# An antibody Fv against the helical face of a RelE-family toxin

A methionine sits on a helix in the middle of this site, its greasy side chain offered to both antibody chains. Nearby lie a second methionine, a patch of tyrosines and leucine, and a run of polar and charged residues. The target is a RelE-family toxin from a Flavobacteriales toxin-antitoxin system.

Target sequence: MWKLEWTPEAEMQYYDILSYWTNHNKSNSYSMKIMNEVEKSEDLLIYNPFIGQEHYLSTPYFKIRSLLVLKNFSIIYRITEKIEILSFWDNRNDPTKLERLTL

Starting Fv: VH: QVQLQQSGPDVVRPGVSVKISCKGSGYTFTNYHMHWVKQSHAKSLEWIGVISPKFLIEKYNQKFKGKAAITVDKSSSTAYLELARLTSEDSAIYYCASSKTAGMMQYWGQGTSVTVSS VL: DIVLTQSPATLSVTPGDSVSLSCRASQTVDNDLHWYQQKSHESPRLLIKYATTRLSGIPSRFSGSGSGTDFTLSINSVETEDFGMYFCQQSDDFPYTFGAGTKLELK

Modelled complex:
């Protein structure tokens, strides 16, 4: 099984999304569903990190993969000796903000 | 080794409250979700609710809103279940259960028997 | 609430028999279904997560199958230590719910 780690930025993005939907809905139900699906996705990645699609921001030196979570979110990650989660991404956001991950 | 140690059994009169403790050890307490589950005399299991200490998220079964309150004390790695205004229907075994994944219950306490005398 | 219907309520077997325990959901739960064993005077024990994934330390004679609404826990060649209650639990929607259980007992 692979080791999996979240960057501090990815963890902050994940927390902010959970907090946003809790406040927006006045309920934890959707935030809990997001959390369950993220945790299920982590389990899948630990067994096979190559299940995500290669992301368009990949370069020859930095391969980035994406795994869809529900309709609107993506786990953005790379594979080295471990799985490193670079972003928990709302797919409706400005994609240019994601480009800084390759720097 | 992950362990959940619950407080001892309670025998109480109707109308009072009881507070059950569940102390976790062998893991980073805030990285795991804590569930509470009721097992009645008929051996049926009912989910009471969950708290995620890391994300400050809690969710209750609507059936237990106003009856149950789930809290945590991070400094002592202890979760609590408070049951208010007890009736004979609250007599059961109450389990805490911890899991890294919020949808399931991997590690279980030994259970706490609550008996509400008629 | 999602109702999980387990059948049979009781299953009487001899060690070495192979058995299947059924759990049926009142609506689709995808693969968000988990199986627990509870032996007499013990706490429940998680056996299978996400319908099919066996937890570490669970014997290979236990297997789970199904998705959507119909789920099966199979025990290939029952051992004496397997007697007890078996519960399914769903985590697809709130509140989380359990089935009423199947008792596996010595014939």
């Amino acid at each position: 099984m692979w080791k999996l780690e979240w960057t501090p930025e990815a963890e902050m993005q994940y927390y902010d999304i959970l907090s946003y939907w809790t406040n927006h809905n006045k309920s934890n139900s959707y935030s809990m569903k997001i959390m369950n699906e993220v945790e299920k996705s982590e389990d899948l990645l630990i067994y096979n990190p190559f299940i995500g699609q290669e992301h368009y921001l990949s370069t020859p030196y930095f391969k980035i993969r994406s795994l869809l979570v529900l309709k609107n979110f993506s786990i953005i990650y790379r594979i080295t000796e471990k799985i490193e989660i670079l972003s928990f991404w709302d797919n409706r956001n400005d994609p240019t903000k994601l480009e800084r991950l390759t720097l | 080794q992950v362990q959940l140690q619950q407080s001892g059994p309670d025998v109480v009169r109707p109308g009072v409250s009881v507070k059950i403790s569940c102390k976790g050890s062998g893991y980073t307490f805030t990285n795991y979700h804590m569930h509470w589950v009721k097992q009645s005399h008929a051996k049926s299991l009912e989910w009471i609710g969950v708290i995620s200490p890391k994300f400050l998220i809690e969710k209750y079964n609507q059936k237990f809103k106003g009856k149950a309150a789930i809290t945590v004390d991070k400094s002592s790695s202890t979760a609590y279940l408070e049951l208010a205004r007890l009736t004979s229907e609250d007599s059961a075994i109450y389990y805490c259960a911890s899991s890294k994944t919020a949808g399931m219950m991997q590690y279980w306490g030994q259970g706490t028997s609550v008996t509400v005398s008629s | 609430d999602i109702v999980l219907t387990q059948s049979p309520a009781t299953l009487s077997v001899t060690p070495g028999d192979s058995v299947s325990l059924s759990c049926r959901a009142s609506q689709t739960v995808d693969n968000d279904l988990h199986w627990y064993q509870q032996k007499s005077h013990e706490s429940p024990r998680l056996l299978i997560k996400y319908a099919t994934t066996r937890l570490s330390g669970i014997p290979s004679r236990f297997s789970g199958s199904g998705s959507g609404t119909d789920f099966t826990l199979s025990i290939n060649s029952v051992e004496t230590e397997d007697f007890g209650m078996y519960f399914c639990q769903q985590s697809d929607d709130f509140p989380y719910t359990f089935g009423a259980g199947t008792k596996l007992e010595l014939k």

Nothing here has been measured: the structures and all effects on binding come from a model. Numbering runs sequentially along each chain. Antibody residues are marked heavy or light, and each step modifies the current lead, initially the starting Fv.

## The methionines and the aromatic patch

Step 1 makes heavy Ser52Ala with light Phe94Trp/Tyr96Phe, and the predicted effect is strongly negative. In the lead, heavy Ser52 rests on target Met35, light Phe94 covers target Ser29 and Met32, and light Tyr96 hydrogen-bonds to target Asn36. Phenylalanine cannot make that bond and tryptophan may crowd its neighbours, but no reliable pose emerges to check this.

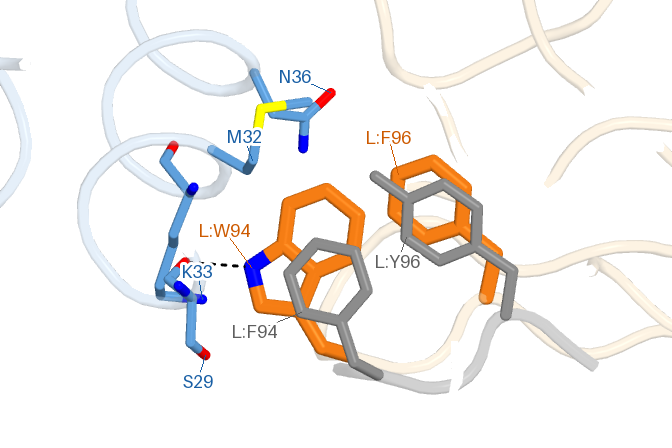
Light Phe94Trp/Tyr96Phe by target Ser29, Met32, Lys33 and Asn36, with old side chains gray, new ones orange and target residues blue. Only one of the repeated predictions is pictured each time, with dashes for its possible hydrogen bonds; the text follows the consensus of the predictions, so the two can differ.

Step 2, heavy Val50Pro/Ser52Phe/Gly103Arg with light Tyr96Ala, is far inferior by the score, and its placement is uncertain. Heavy Val50 and Gly103 had only grazed target Met32 and Asn36, respectively. Proline may distort a strand, two small residues become bulky, and the tyrosine's hydrogen bond is again impossible. Any of these could be responsible.

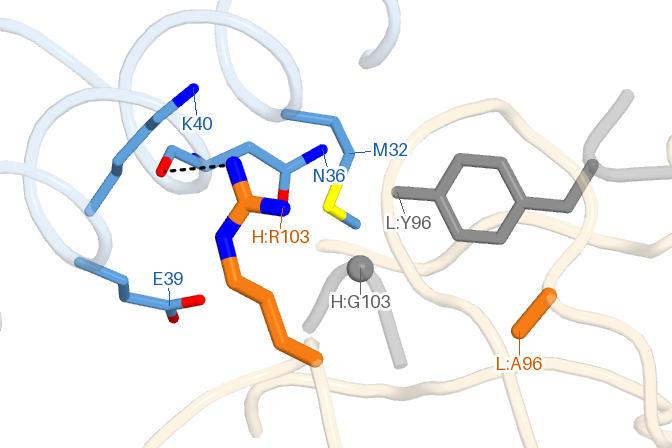
Heavy Gly103Arg and light Tyr96Ala near target Met32, Asn36, Glu39 and Lys40.

With heavy Met34Ile/Lys54Tyr/Ser99Gly in step 3, the modelled interaction gets much weaker, and no convincing complex forms. Only heavy Lys54 had a steady contact, a salt bridge to target Glu11 that tyrosine cannot replace. The other substitutions could act through loop shape.

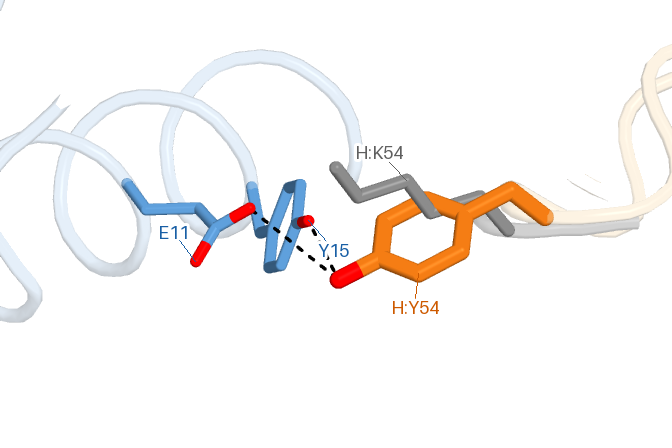
Heavy Lys54Tyr beside target Glu11 and Tyr15.

Step 4 combines heavy His33Thr/Ile57Val with light Tyr50Ile, to a sharply negative predicted effect. Heavy His33 had touched target Met35 and hydrogen-bonded to Glu39, heavy Ile57 lay against target Leu18, Asn28 and Met32, and light Tyr50 against target Lys40. Each replacement is smaller, so lost reach is plausible, though the pose is too uncertain to tell.

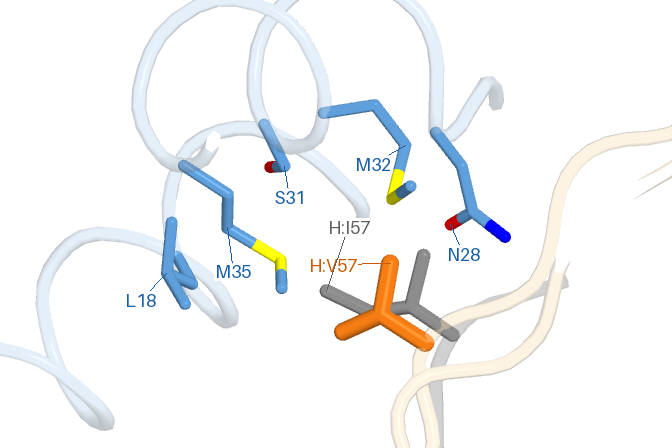
Heavy Ile57Val among target Leu18, Asn28, Ser31, Met32 and Met35.

Heavy Phe55Val/Leu56Val with light Lys49Tyr, step 5, also scores far below the lead and yields no dependable pose. Heavy Phe55 had nestled among target Tyr14, Tyr15, Leu18 and Met35, a hydrophobic patch that valine probably cannot fill. Light Lys49 gives up the charge that paired with target Asp43, while heavy Leu56 had no lasting contact.

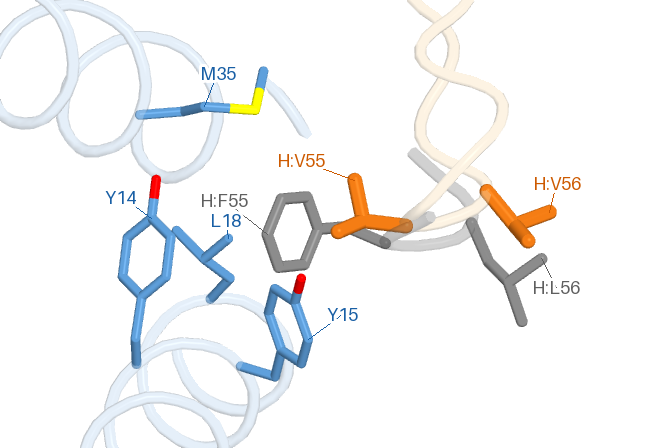
Heavy Phe55Val/Leu56Val by target Tyr14, Tyr15, Leu18 and Met35.

## Around target Asn28 and Lys40

Step 6 introduces heavy Ile57Leu/Glu58Ile/Ala102Gly, and the predicted effect is positive. Heavy Leu57 keeps only target Met32 of the isoleucine's partners, and heavy Lys59 now touches Met32 too. Heavy positions 58 and 102 retain their hydrogen bonds to target Asn28 and Glu39, which use the backbone and so can survive a side-chain swap. The contacts do not clearly explain the gain. This variant becomes the current lead.

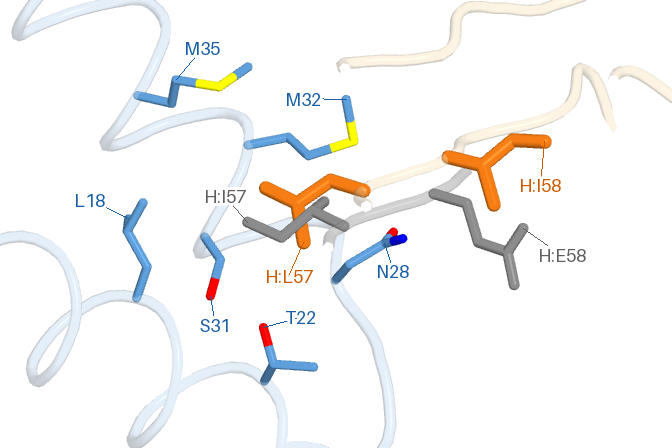
Heavy Ile57Leu/Glu58Ile near target Leu18, Thr22, Asn28, Met32 and Met35.

In step 7, heavy Lys59Met with light Asn31Asp/Asp32Asn, the modelled interaction gets stronger again. Heavy Met59 trades a hydrogen bond to target Ser29 for packing along Asn28, Ser29 and Met32, and heavy Val50 closes on target Met32. The light chain's negative charge moves one place: light Asp31 takes over the salt bridge to target Lys40, and light Asn32 hydrogen-bonds to it. That removes an acid from beside target Glu37, plausibly easing repulsion. All three substitutions carry forward.

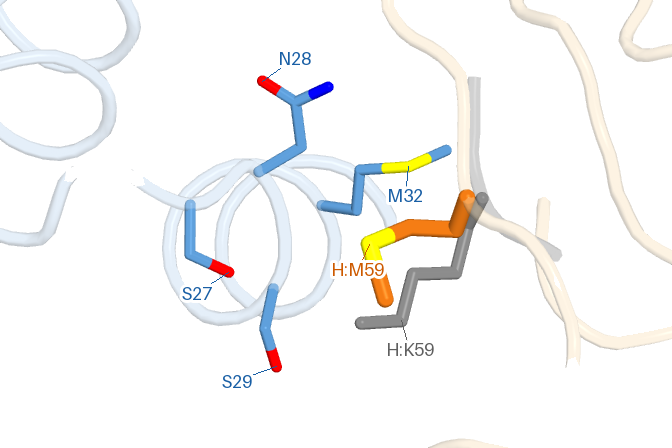
Heavy Lys59Met against target Ser27, Asn28, Ser29 and Met32.

## The surroundings of target Met32

Step 8, heavy Val50Thr with light Asp93Arg/Tyr96Val, is markedly inferior by the score. The more polar heavy Thr50 leaves target Met32. Light Arg93 reverses a charge that had paired with target Lys33, and light Val96 touches target Met32 but cannot hydrogen-bond to Asn36. The Fv shifts and heavy His33 loses target Glu39, suggesting that the damage spreads beyond the substituted positions.

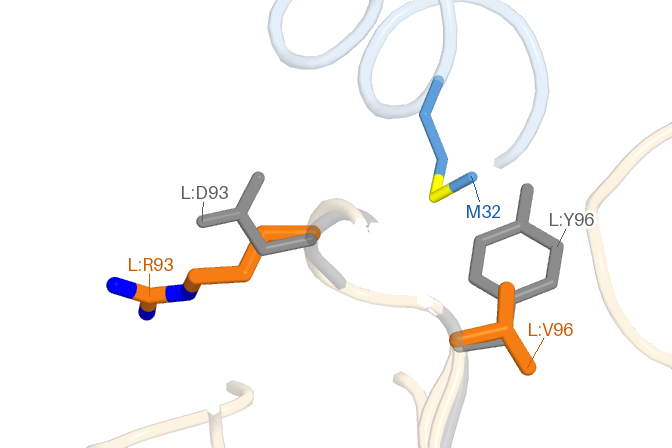
Light Asp93Arg/Tyr96Val near target Met32, with the old binder laid onto the new pose.

For step 9, heavy Lys54Trp/Met59Ser/Lys100Arg with light Tyr96Thr, the predicted effect is heavily negative. Heavy Trp54 exchanges the salt bridge to target Glu11 for packing on Met12 and Tyr15, while heavy Arg100 pairs with target Glu11 and Glu42. Heavy Ser59 keeps just a hydrogen bond to target Asn28, and light Thr96 loses target Asn36. The Fv moves again, parting heavy His33 from target Glu39. New peripheral contacts apparently cannot repay the central losses.

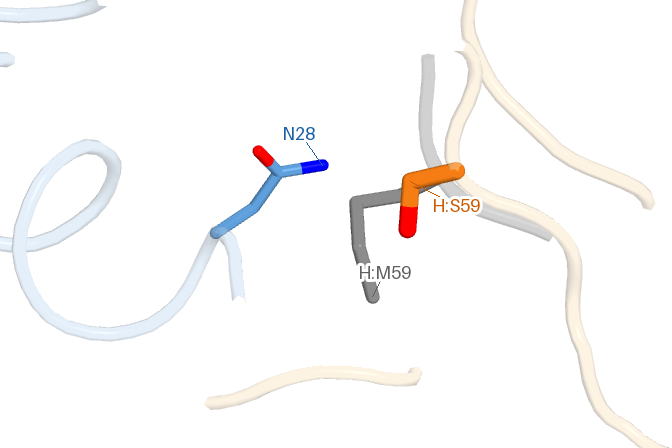
Heavy Met59Ser beside target Asn28, with the old binder laid onto the new pose.

Step 10 makes heavy Met59Lys/Gly102Ala with light Asp31Asn/Thr53Ile, and the modelled interaction gets weaker. Heavy Lys59 regains its hydrogen bond to target Ser29, heavy Ala102 keeps the backbone bond to target Glu39, and light Ile53 finds target Tyr47. However, light Asn31 reduces the salt bridge with target Lys40 to a hydrogen bond, leaving neither light 31 nor 32 charged. That may contribute, as may heavy Val50 slipping off target Met32.

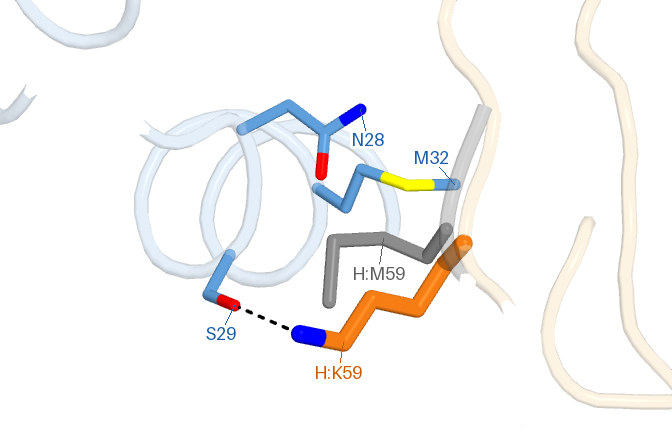
Heavy Met59Lys by target Asn28, Ser29 and Met32.

Heavy Met59Lys/Gly103Phe with light Tyr50Val/Phe94Thr, step 11, is superior by the score. Where glycine barely reached target Asn36, heavy Phe103 lies across Met32, Met35 and Asn36 and adds a backbone hydrogen bond to Asn36. Heavy Lys59 and light Thr94 both hydrogen-bond to target Ser29 while touching Met32. Light Val50 still meets target Lys40, and light Asn32 adds bonds to target Asn36 and Glu37.

Heavy His33, Val50 and Ser52 lose their methionine contacts, so the new ring seems to take over that job. Burying this surface is an attractive explanation, although no variant isolates it. All four substitutions enter the current lead.

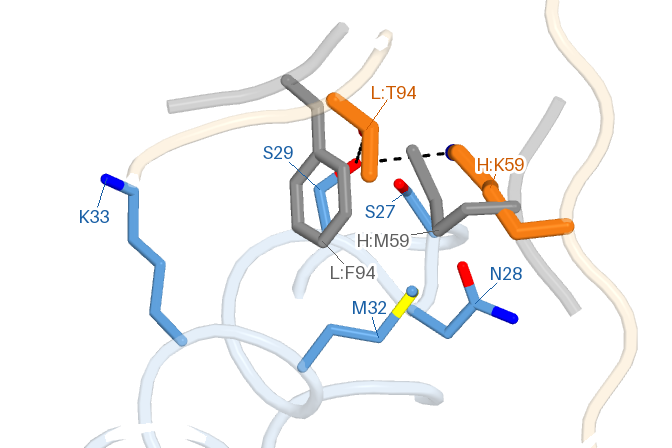
Heavy Met59Lys and light Phe94Thr near target Ser27, Asn28, Ser29, Met32 and Lys33.

## Heavy CDR3 and the flanking loops

Step 12 brings heavy Phe55Ala/Gly102Phe with light Thr94Glu/Tyr96Phe. The predicted effect is severely negative, with no trustworthy pose. Alanine removes the ring from the target's tyrosine patch, while phenylalanine adds bulk where the heavy backbone approaches target Glu39. Light Thr94 and Tyr96 had both touched target Met32, an unlikely partner for glutamate. Their separate costs are unknown.

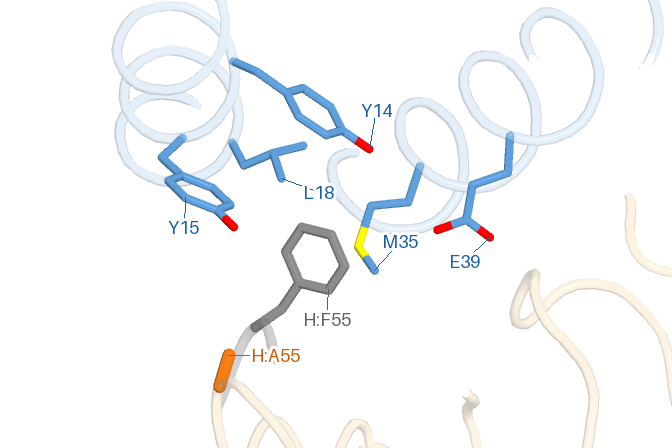
Heavy Phe55Ala by target Tyr14, Tyr15, Leu18, Met35 and Glu39, with the variant laid onto the earlier design's pose.

After heavy Leu56Asp/Gln106Glu with light Leu55Val in step 13, the modelled interaction is essentially unchanged. None of these positions holds a steady target contact before or after, which probably explains why the added charges are tolerated. The current lead stays.

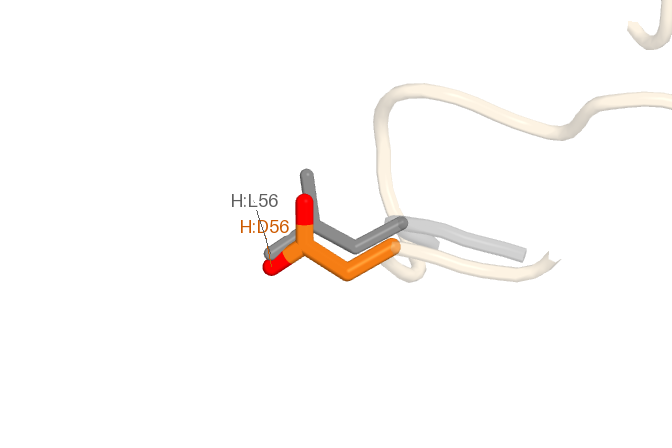
Heavy Leu56Asp, with no target residue close enough to be drawn.

Step 14, heavy His33Phe/Gly102Ser/Phe103Gly with light Asn32Asp, is greatly inferior by the score and cannot be placed with confidence. Heavy Phe33 cannot hydrogen-bond to target Glu39, heavy Ser102 adds a side chain near it, and heavy Gly103 withdraws the ring from the target methionines. Light Asn32 had bonded to target Asn36, Glu37 and Lys40, and aspartate there probably revives the repulsion with Glu37.

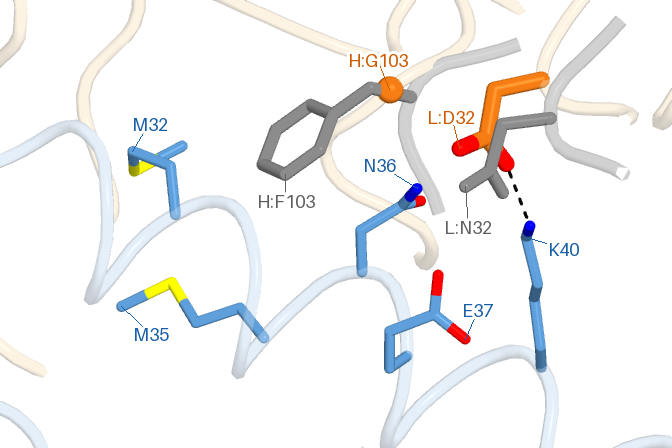
Light Asn32Asp and heavy Phe103Gly around target Met32, Met35, Asn36, Glu37 and Lys40.

The modelled interaction gets much weaker in step 15, heavy Lys54Pro/Gly102Leu/Phe103Tyr. Heavy Leu102 occupies the phenylalanine's place on target Met32, Met35 and Asn36, while heavy Tyr103 turns toward target Glu39 and Lys40 and hydrogen-bonds to Asp43. Heavy Pro54 touches target Tyr15, where lysine had been only loosely engaged, but heavy Phe55 loses target Tyr14, Leu18 and Met35. Proline may have bent that loop away from the patch.

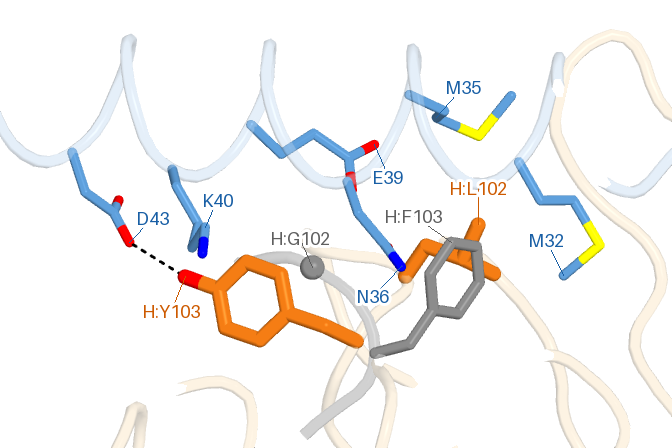
Heavy Gly102Leu/Phe103Tyr along target Met32, Met35, Asn36, Glu39, Lys40 and Asp43.

Step 16 pairs heavy Lys59His/Phe103Tyr with light Asp93Glu/Tyr96Phe, and the predicted effect is negative. Heavy Tyr103 again leaves the methionines for target Asp43, this time without leucine next door, suggesting that its hydroxyl prefers polar surroundings. Heavy His59 packs near target Ser29 without the lysine's hydrogen bond. Light Glu93 loses target Lys33, while light Phe96 stays on target Met32.

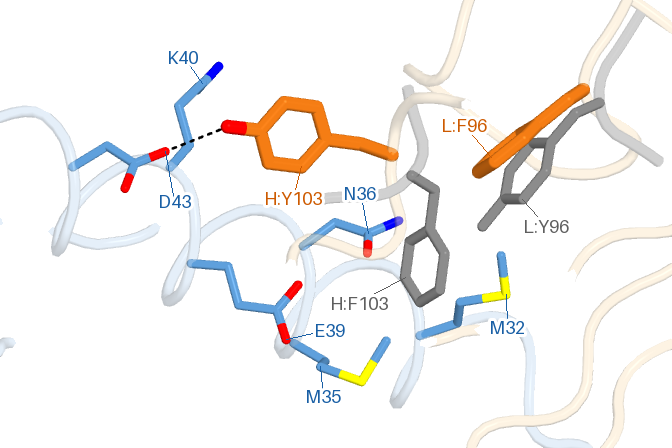
Heavy Phe103Tyr and light Tyr96Phe near target Met32, Met35, Asn36, Glu39, Lys40 and Asp43.

Step 17, heavy Phe55Trp/Phe103Asp with light Asp31Trp, scores far below the current lead. Heavy Trp55 keeps the phenylalanine's partners, so the clearer losses lie elsewhere. Heavy Asp103 abandons the target methionines and only brushes Asn36 and Lys40, and heavy Leu57 lets go of them too. Light Trp31 sheds an unfavorable proximity to target Glu37 but also the salt bridge to Lys40.

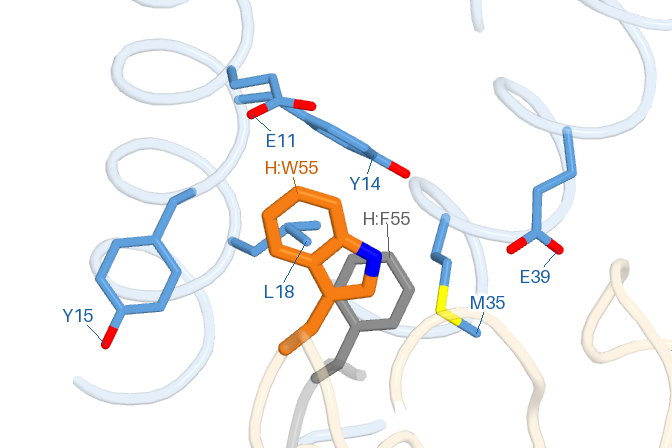
Heavy Phe55Trp among target Glu11, Tyr14, Tyr15, Leu18, Met35 and Glu39.

## The complete interface

The best design comes from step 11. It carries heavy Ile57Leu/Glu58Ile/Ala102Gly/Gly103Phe and light Asn31Asp/Asp32Asn/Tyr50Val/Phe94Thr, with heavy 59 back to lysine. It is far superior to the start by the score, and its interface is predicted with confidence.

Final Fv: VH: QVQLQQSGPDVVRPGVSVKISCKGSGYTFTNYHMHWVKQSHAKSLEWIGVISPKFLLIKYNQKFKGKAAITVDKSSSTAYLELARLTSEDSAIYYCASSKTGFMMQYWGQGTSVTVSS VL: DIVLTQSPATLSVTPGDSVSLSCRASQTVDDNLHWYQQKSHESPRLLIKVATTRLSGIPSRFSGSGSGTDFTLSINSVETEDFGMYFCQQSDDTPYTFGAGTKLELK

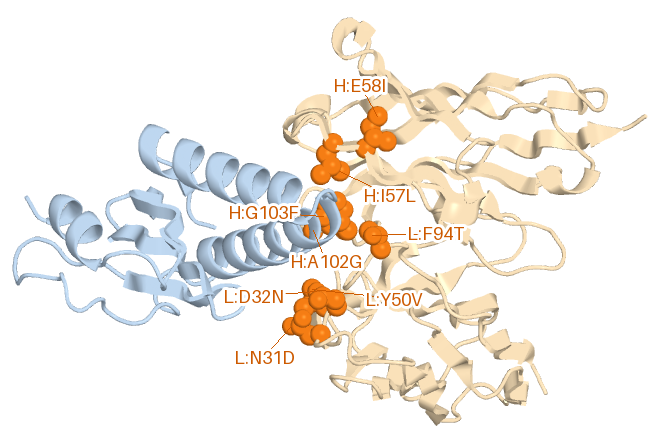
The final complex, with the target pale blue, the binder pale orange and side chains that differ from the start as orange spheres.

Since substitutions always came in groups, each single-position preference is an inference. The predictions favor hydrophobic cover over target Met32 and Met35, supplied by heavy Phe103 and Leu57 with light Tyr96 alongside, and an aromatic ring at heavy 55 against target Tyr14, Tyr15 and Leu18.

Around that core they favor matched polar groups: heavy His33 for target Glu39, heavy Lys59 and light Thr94 for target Ser29, and neutral light Asn32 between target Asn36, Glu37 and Lys40. Light Asp31 answers target Lys40, light Asp92 and Asp93 face target Lys33, and light Lys49 pairs with target Asp43. Heavy 58 and 102 bond through their backbones, with glycine favored at 102.

The modelled results argue against shrinking heavy Phe55, enlarging heavy 102, placing a polar or charged group at heavy 103, or returning an acid to light 32. Replacements of heavy His33, heavy Lys54 and light Tyr96 appear only in inferior variants, so these are best left alone.